The target was a bacterial BrnT family toxin.

Target sequence: MSAFEYDEAKSQANLEKHGISFSDAQAIWADPDALEVQARSEDEPRFLVIGMIGQKHWSAVVTYRGTITRLISVRRSRKSEVYLYES

Starting nanobody, numbered sequentially along the chain: QVQLQESGGGLVQAGGSLRLSCAASGRTSSIYIMGWFRKAPGKEREFVAAIDLSGGSTYYADSVKGRFAFSRDNAKNTVYLQMNSLKPEDTAVYYCVALARELDDYGNERRYAYWGQGTQVTVSS

Predicted structure:
């Protein structure tokens, strides 16, 4: 079972900007077909997790701290990300 | 983990040809799709072409159909993208991608995508 962490102020800002809180975005990890992509980063490794909540595709930027998943941002998936997910 | 190494990019005149290569290493037996995306300045990353490694079916974006062709060398874990009749609009950084199915720490099968570093293709008029 994954544990999550995140900045509450950033979660609220994400809800206002992108229409989803980081609490609700955790449902991406309930998608058995979720796709993890290593994001380009010169510093701490970041990952993009693409998954469905209902009929919508969401992309979450995360980093890992041991077994803890830190949510950085969540938005609706871009067309290329949906294409990759459905492949 | 899977590592991808692209090659074959460069500068070419409109109407010319290039062949891109992408060699996969690491846990290559877990790969089920290999493909290409491209990113041009000011545009979003877009799908170019893919091959399903289990059946060999190929897929192309409409903008490249008839001009680009996929092939593979299973012995070398390498795919190729032959790009013919190149247009200035094809100018972009081309990225190889591999989709793999791997077990996580709990024994559940998960999907992963691995990207190469990209190779620049520039088509001059």
């Amino acid at each position: 079972m994954s544990a999550f962490e995140y900045d509450e102020a950033k979660s609220q800002a994400n809800l206002e900007k992108h229409g989803i809180s980081f609490s609700d975005a955790q449902a991406i990890w309930a998608d058995p077909d979720a796709l993890e992509v290593q994001a380009r980063s010169e510093d701490e490794p970041r990952f993009l997790v693409i998954g469905m909540i209902g009929q919508k595709h969401w992309s979450a930027v995360v980093t890992y701290r041991g077994t803890i998943t830190r949510l950085i941002s969540v938005r609706r998936s871009r067309k290329s990300e949906v294409y990759l997910y459905e492949s | 983990q899977v590592q991808l190494q692209e090659s074959g990019g460069g500068l070419v005149q409109a109407g010319g040809s290039l062949r891109l290569s992408c060699a996969a290493s690491g846990r290559t037996s877990s790969i089920y799709i290999m493909g290409w995306f491209r990113k041009a300045p000011g545009k979003e990353r877009e799908f170019v072409a893919a091959i399903d490694l289990s059946g060999g079916s190929t897929y192309y974006a409409d903008s490249v159909k008839g001009r680009f062709a996929f092939s593979r060398d299973n012995a070398k874990n390498t795919v190729y993208l032959q790009m013919n009749s190149l247009k200035p609009e094809d100018t972009a950084v081309y990225y190889c991608v591999a989709l793999a199915r791997e077990l996580d720490d709990y024994g559940n099968e998960r999907r992963y995508a691995y990207w190469g570093q990209g190779t620049q293709v520039t088509v001059s008029s």

All structures and outcomes here are computed predictions, not laboratory measurements.

## Candidate 1: position 111

With R to K at position 111 in the binder's CDR3, computed binding went down sharply. The arginine had hydrogen-bonded to the backbone of target D33 and Y85, rested against L35 and paired its main chain with that of E36. Lysine kept the charge but gave no reliable pose, perhaps because this design depended on arginine's reach and multiple hydrogen-bond donors.

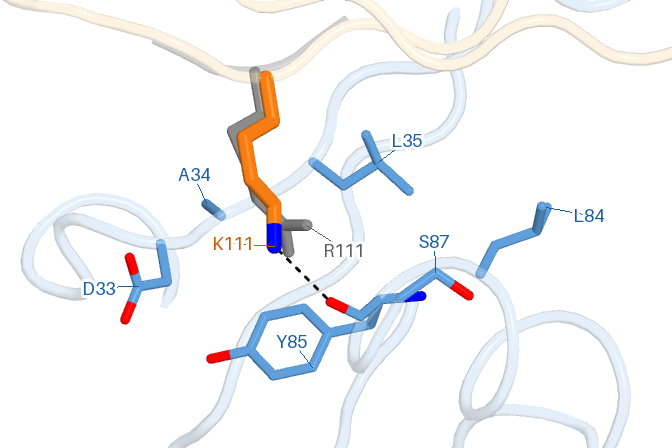
R to K at position 111, with the old side chain gray, the new one orange and target residues, including D33, L35 and Y85, blue. Only one of the repeated predictions is pictured each time, with dashes for its possible hydrogen bonds; the text goes by what most predictions agree on, which may be fewer bonds.

## Candidate 2: positions 99 and 111

Combining L to T at position 99 with R to W at position 111 was computed to be highly unfavorable. In CDR3, L99 had made nonpolar contact with target L35 and L84. Threonine is smaller and more polar, while tryptophan cannot reproduce arginine's hydrogen bonding. The complex was too uncertain to separate their effects.

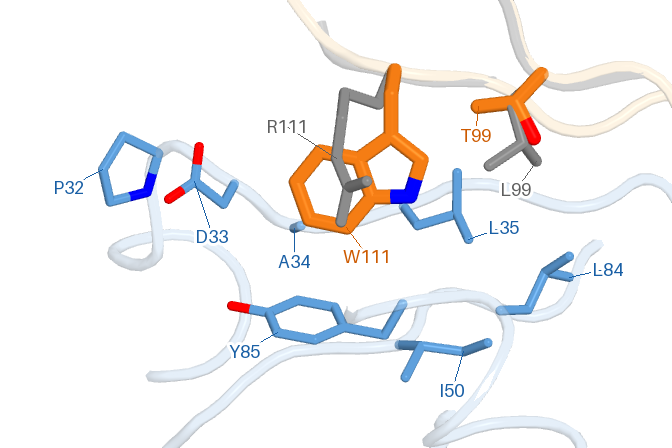
L to T at position 99 and R to W at position 111, overlaid on the earlier pose near target D33, L35 and L84.

## Candidate 3: positions 99 and 106

After L to Q at position 99 and Y to P at position 106, the modelled interface deteriorated greatly. Binder Y106 had only grazed target M1. Glutamine may have suited the target's leucines poorly, or proline may have distorted CDR3, but no dependable pose emerged to distinguish these possibilities.

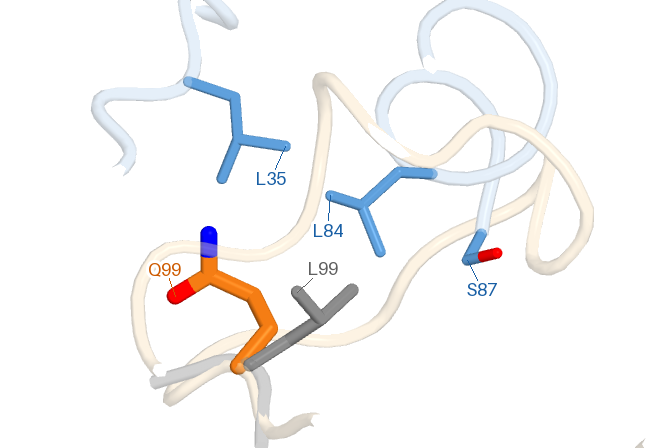
L to Q at position 99, overlaid on the earlier pose near target L35, L84 and S87.

## Candidate 4: position 105

Computed binding went up with D to A at position 105, and this candidate became the running best. Neither residue contacted the target steadily, but neighboring binder Y106 now lay against target M1 and S2 and hydrogen-bonded to the T67 backbone. Removing the charge may have helped indirectly by letting CDR3 settle differently.

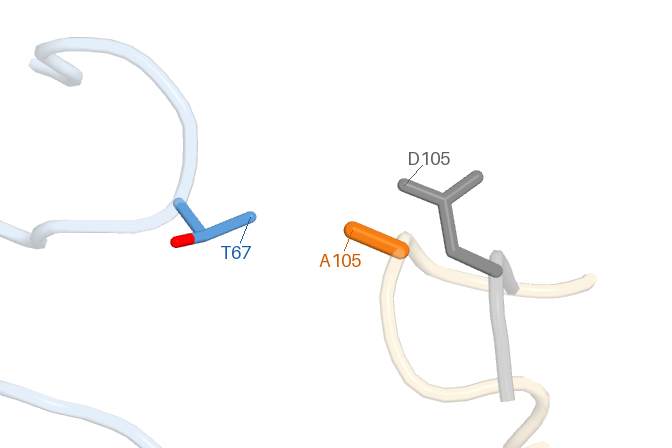
D to A at position 105, shown with target T67.

## Candidate 5: positions 111 and 113

A candidate carrying R to E at position 111 and A to F at position 113 was expected to be a much weaker binder. Binder R111 had been hydrogen-bonding to the backbone of target D33, Y85 and S87, while A113 in CDR3 fitted against target L35 and V37. Charge reversal near D33 and crowding by the ring were both plausible causes, though the binder could not be placed reliably.

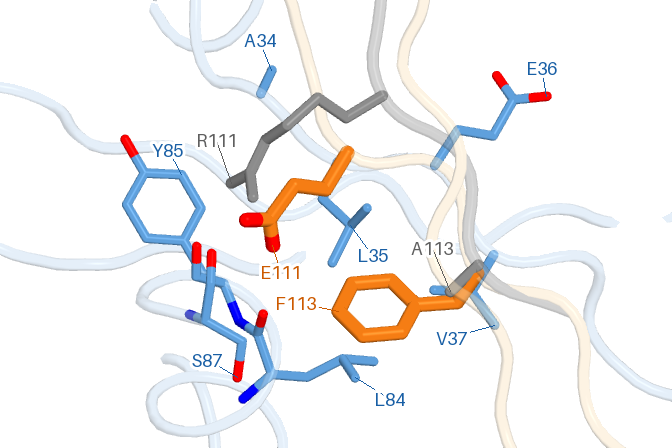
R to E at position 111 and A to F at position 113, overlaid on the earlier pose near target L35, E36 and V37.

## Candidate 6: position 111

R to K at position 111, now alongside binder A105, was computed to be unfavorable. Lysine formed a salt bridge with target D33 and preserved the L35 contact and E36 backbone pairing. The salt bridge apparently did not make up for arginine's lost hydrogen bonds to the target backbone.

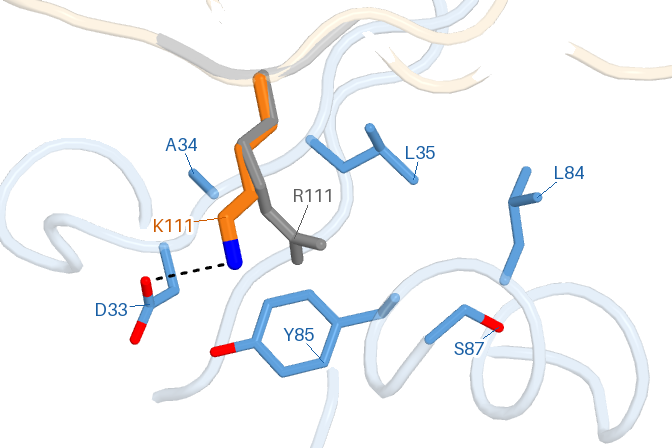
R to K at position 111 among target D33, L35, Y85 and S87.

## Candidate 7: positions 50 and 111

With A to H at position 50 and R to K at position 111, the modelled interface improved, and both swaps entered the running best. In CDR2, A50 had made no lasting contact, whereas histidine lay against target Y83 and hydrogen-bonded to it. Binder K111 again bridged to target D33. Only the histidine distinguished this candidate from candidate 6, which pointed to it as the source of the gain.

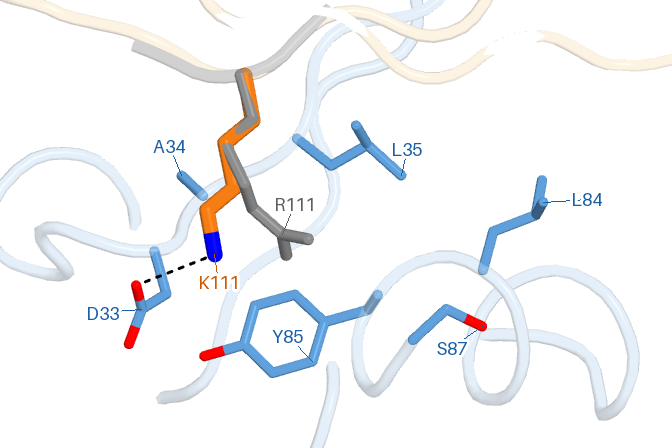
R to K at position 111 beside target D33, A34 and L35.

## Candidate 8: positions 50 and 99

H to A at position 50 with L to Y at position 99 sent computed binding steeply down. The first swap removed the side chain that engaged target Y83. The second put a large ring where leucine had only brushed target L84 and S87. Either could have contributed, and no trustworthy pose was found.

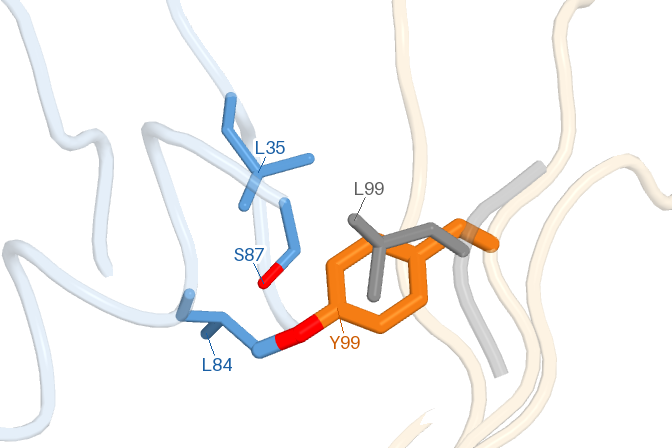
L to Y at position 99 near target L35, L84 and S87.

## Candidate 9: position 106

Y to W at position 106 left computed binding essentially unchanged, so the running best kept tyrosine. A hydrogen bond to the backbone of target T67 gave way to contact with M1 and S2, apparently an even trade.

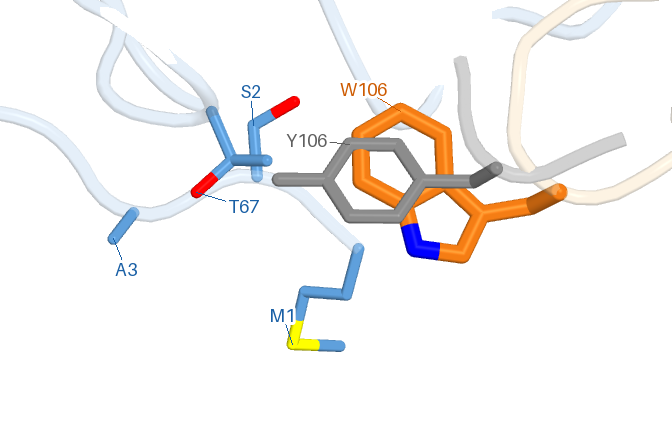
Y to W at position 106 with target M1, S2 and T67.

## Candidate 10: position 113

The modelled interface deteriorated severely with A to Y at position 113. Alanine had sat against target L35 and V37 while its main chain hydrogen-bonded to that of E36. Such a close approach to the target strand probably left no room for a ring, although the candidate's own pose was unresolved.

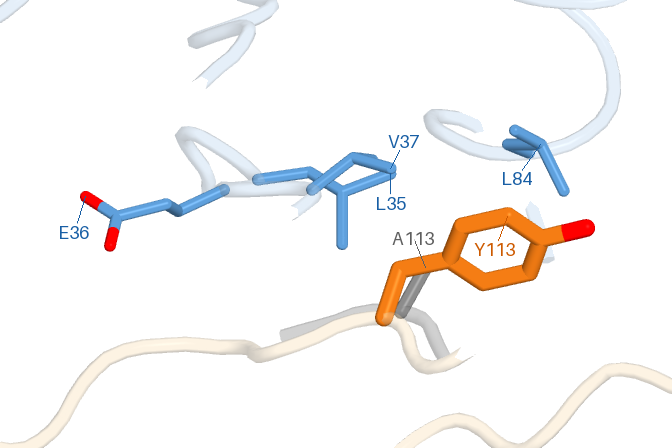
A to Y at position 113, overlaid on the earlier pose near target L35, E36 and V37.

## Candidate 11: positions 106 and 112

Y to F at position 106 and Y to I at position 112 were together expected to give a weaker binder. Phenylalanine, lacking the hydroxyl, lost the hydrogen bond to target T67. Further along CDR3, Y112 had leaned on target E36, which isoleucine scarcely reached. Either loss may have outweighed a salt bridge gained between binder R110 and target E36.

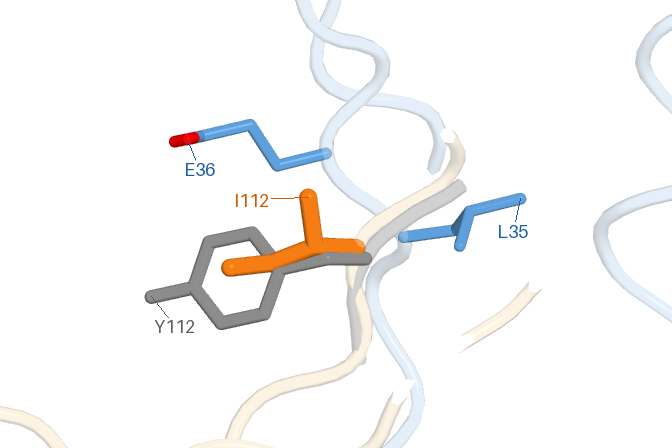
Y to I at position 112 beside target L35 and E36.

## Candidate 12: position 110

R to H at position 110 in CDR3 was computed to be favorable and was carried into the running best. Arginine had made only glancing contact with target W29, and histidine had no consistent partner, so the contacts did not explain the gain.

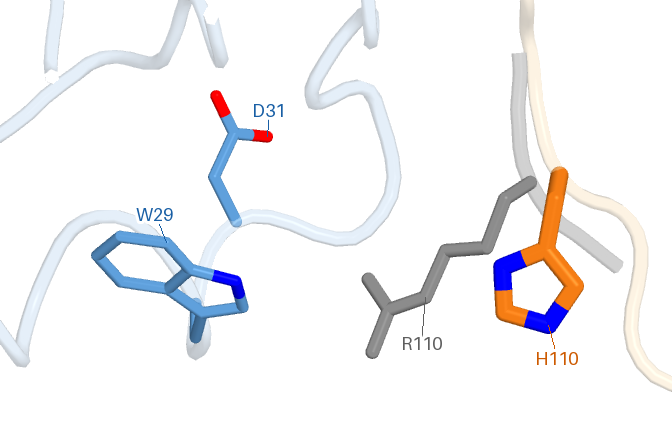
R to H at position 110 with target W29 and D31.

## Candidate 13: position 112

Computed binding went far down after Y to A at position 112. The ring had covered target E36 and Q38, whereas alanine only skimmed L35 and E36. Binder K111 also exchanged its salt bridge to target D33 for a hydrogen bond to the Y85 backbone, and binder A113 lost its main-chain pairing with target Q38. The tyrosine thus seemed to help position its neighbors.

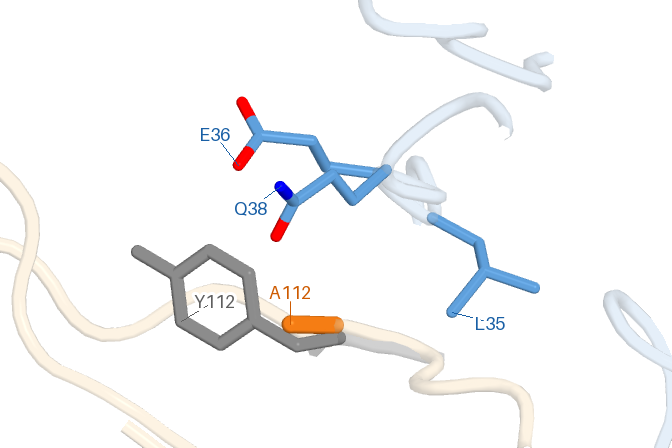
Y to A at position 112 beside target L35, E36 and Q38.

## Candidate 14: position 33

The candidate with I to Y at position 33 in CDR1 was expected to be a weaker binder. Tyrosine kept isoleucine's contact with target S87 and reached L84, as binder L99 now did too. However, binder A113 lost its backbone hydrogen bond to target Q38, suggesting that the added bulk shifted CDR3.

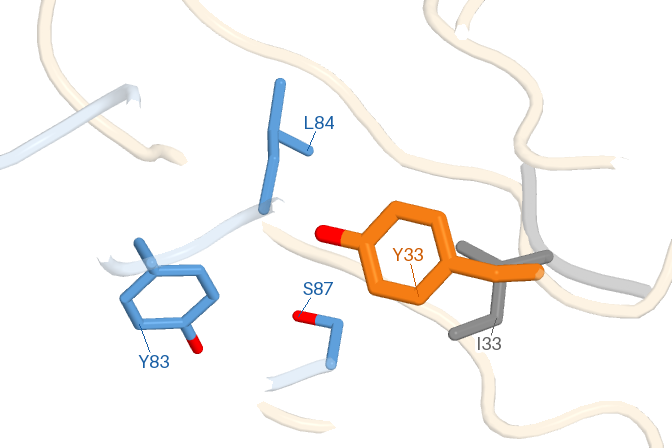
I to Y at position 33 near target Y83, L84 and S87.

## Candidate 15: position 50

H to F at position 50 was computed to be strongly unfavorable. Phenylalanine still met target Y83 and also touched S87, but could not supply histidine's hydrogen bond to Y83. That polar interaction probably mattered more than additional ring surface.

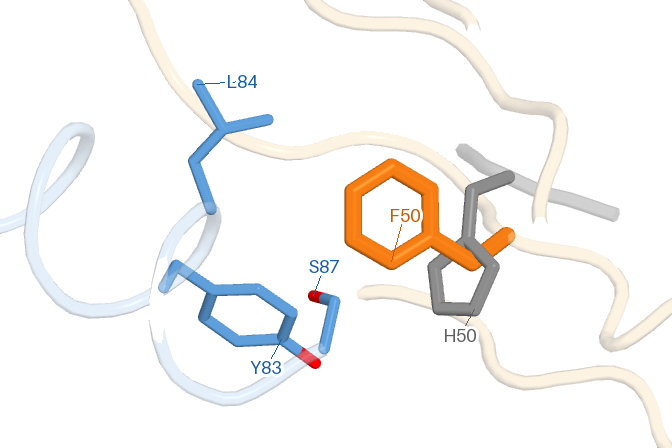
H to F at position 50 near target Y83, L84 and S87.

## Candidate 16: positions 50 and 111

With H to A at position 50 and K to R at position 111, the modelled interface deteriorated greatly. Arginine regained hydrogen bonds to the backbone of target D33 and Y85 in place of the salt bridge. Alanine did not reach target Y83, and binder A113 lost its pairing with target Q38. Because arginine had outperformed lysine in the single swaps, losing histidine was the likelier cause.

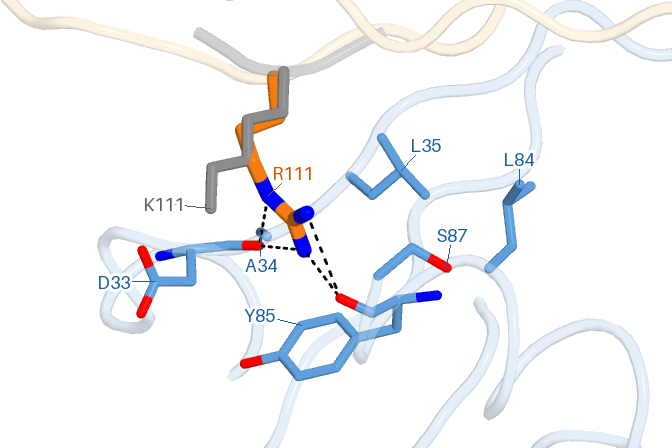
K to R at position 111 among target D33, L35 and Y85.

## Overall best and target preferences

Candidate 12 was the overall best and was expected to be a much stronger binder than the start. It carried A to H at position 50, D to A at position 105, R to H at position 110 and R to K at position 111.

Final sequence: QVQLQESGGGLVQAGGSLRLSCAASGRTSSIYIMGWFRKAPGKEREFVAHIDLSGGSTYYADSVKGRFAFSRDNAKNTVYLQMNSLKPEDTAVYYCVALARELDAYGNEHKYAYWGQGTQVTVSS

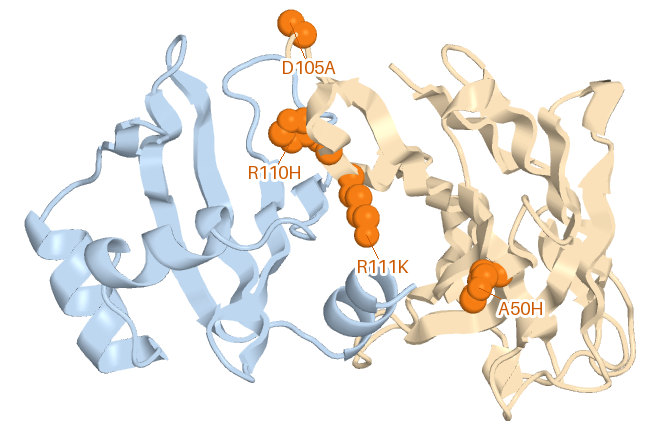
The whole final complex, with the target pale blue, the binder pale orange and side chains that differ from the start as orange spheres.

The predictions favored a binder whose CDR3 paired with the target backbone at E36 and Q38. That stretch suited a positive side chain at position 111 near target D33, tyrosine at 112 and a small residue such as alanine at 113. On the target helix, Y83 favored a hydrogen-bonding histidine at binder position 50, while the binder's hydrophobic F37, F47, V97 and W115, which were never varied, covered target Y83 and L84. Alanine at binder position 105 and histidine at 110 helped without steady contacts of their own.

The predictions disfavored aromatic bulk at binder positions 113 and 33, loss of the ring at 112 and a purely nonpolar residue at 50. Replacing binder L99 or removing the positive charge at 111 also fared poorly, though these were tested only alongside other swaps.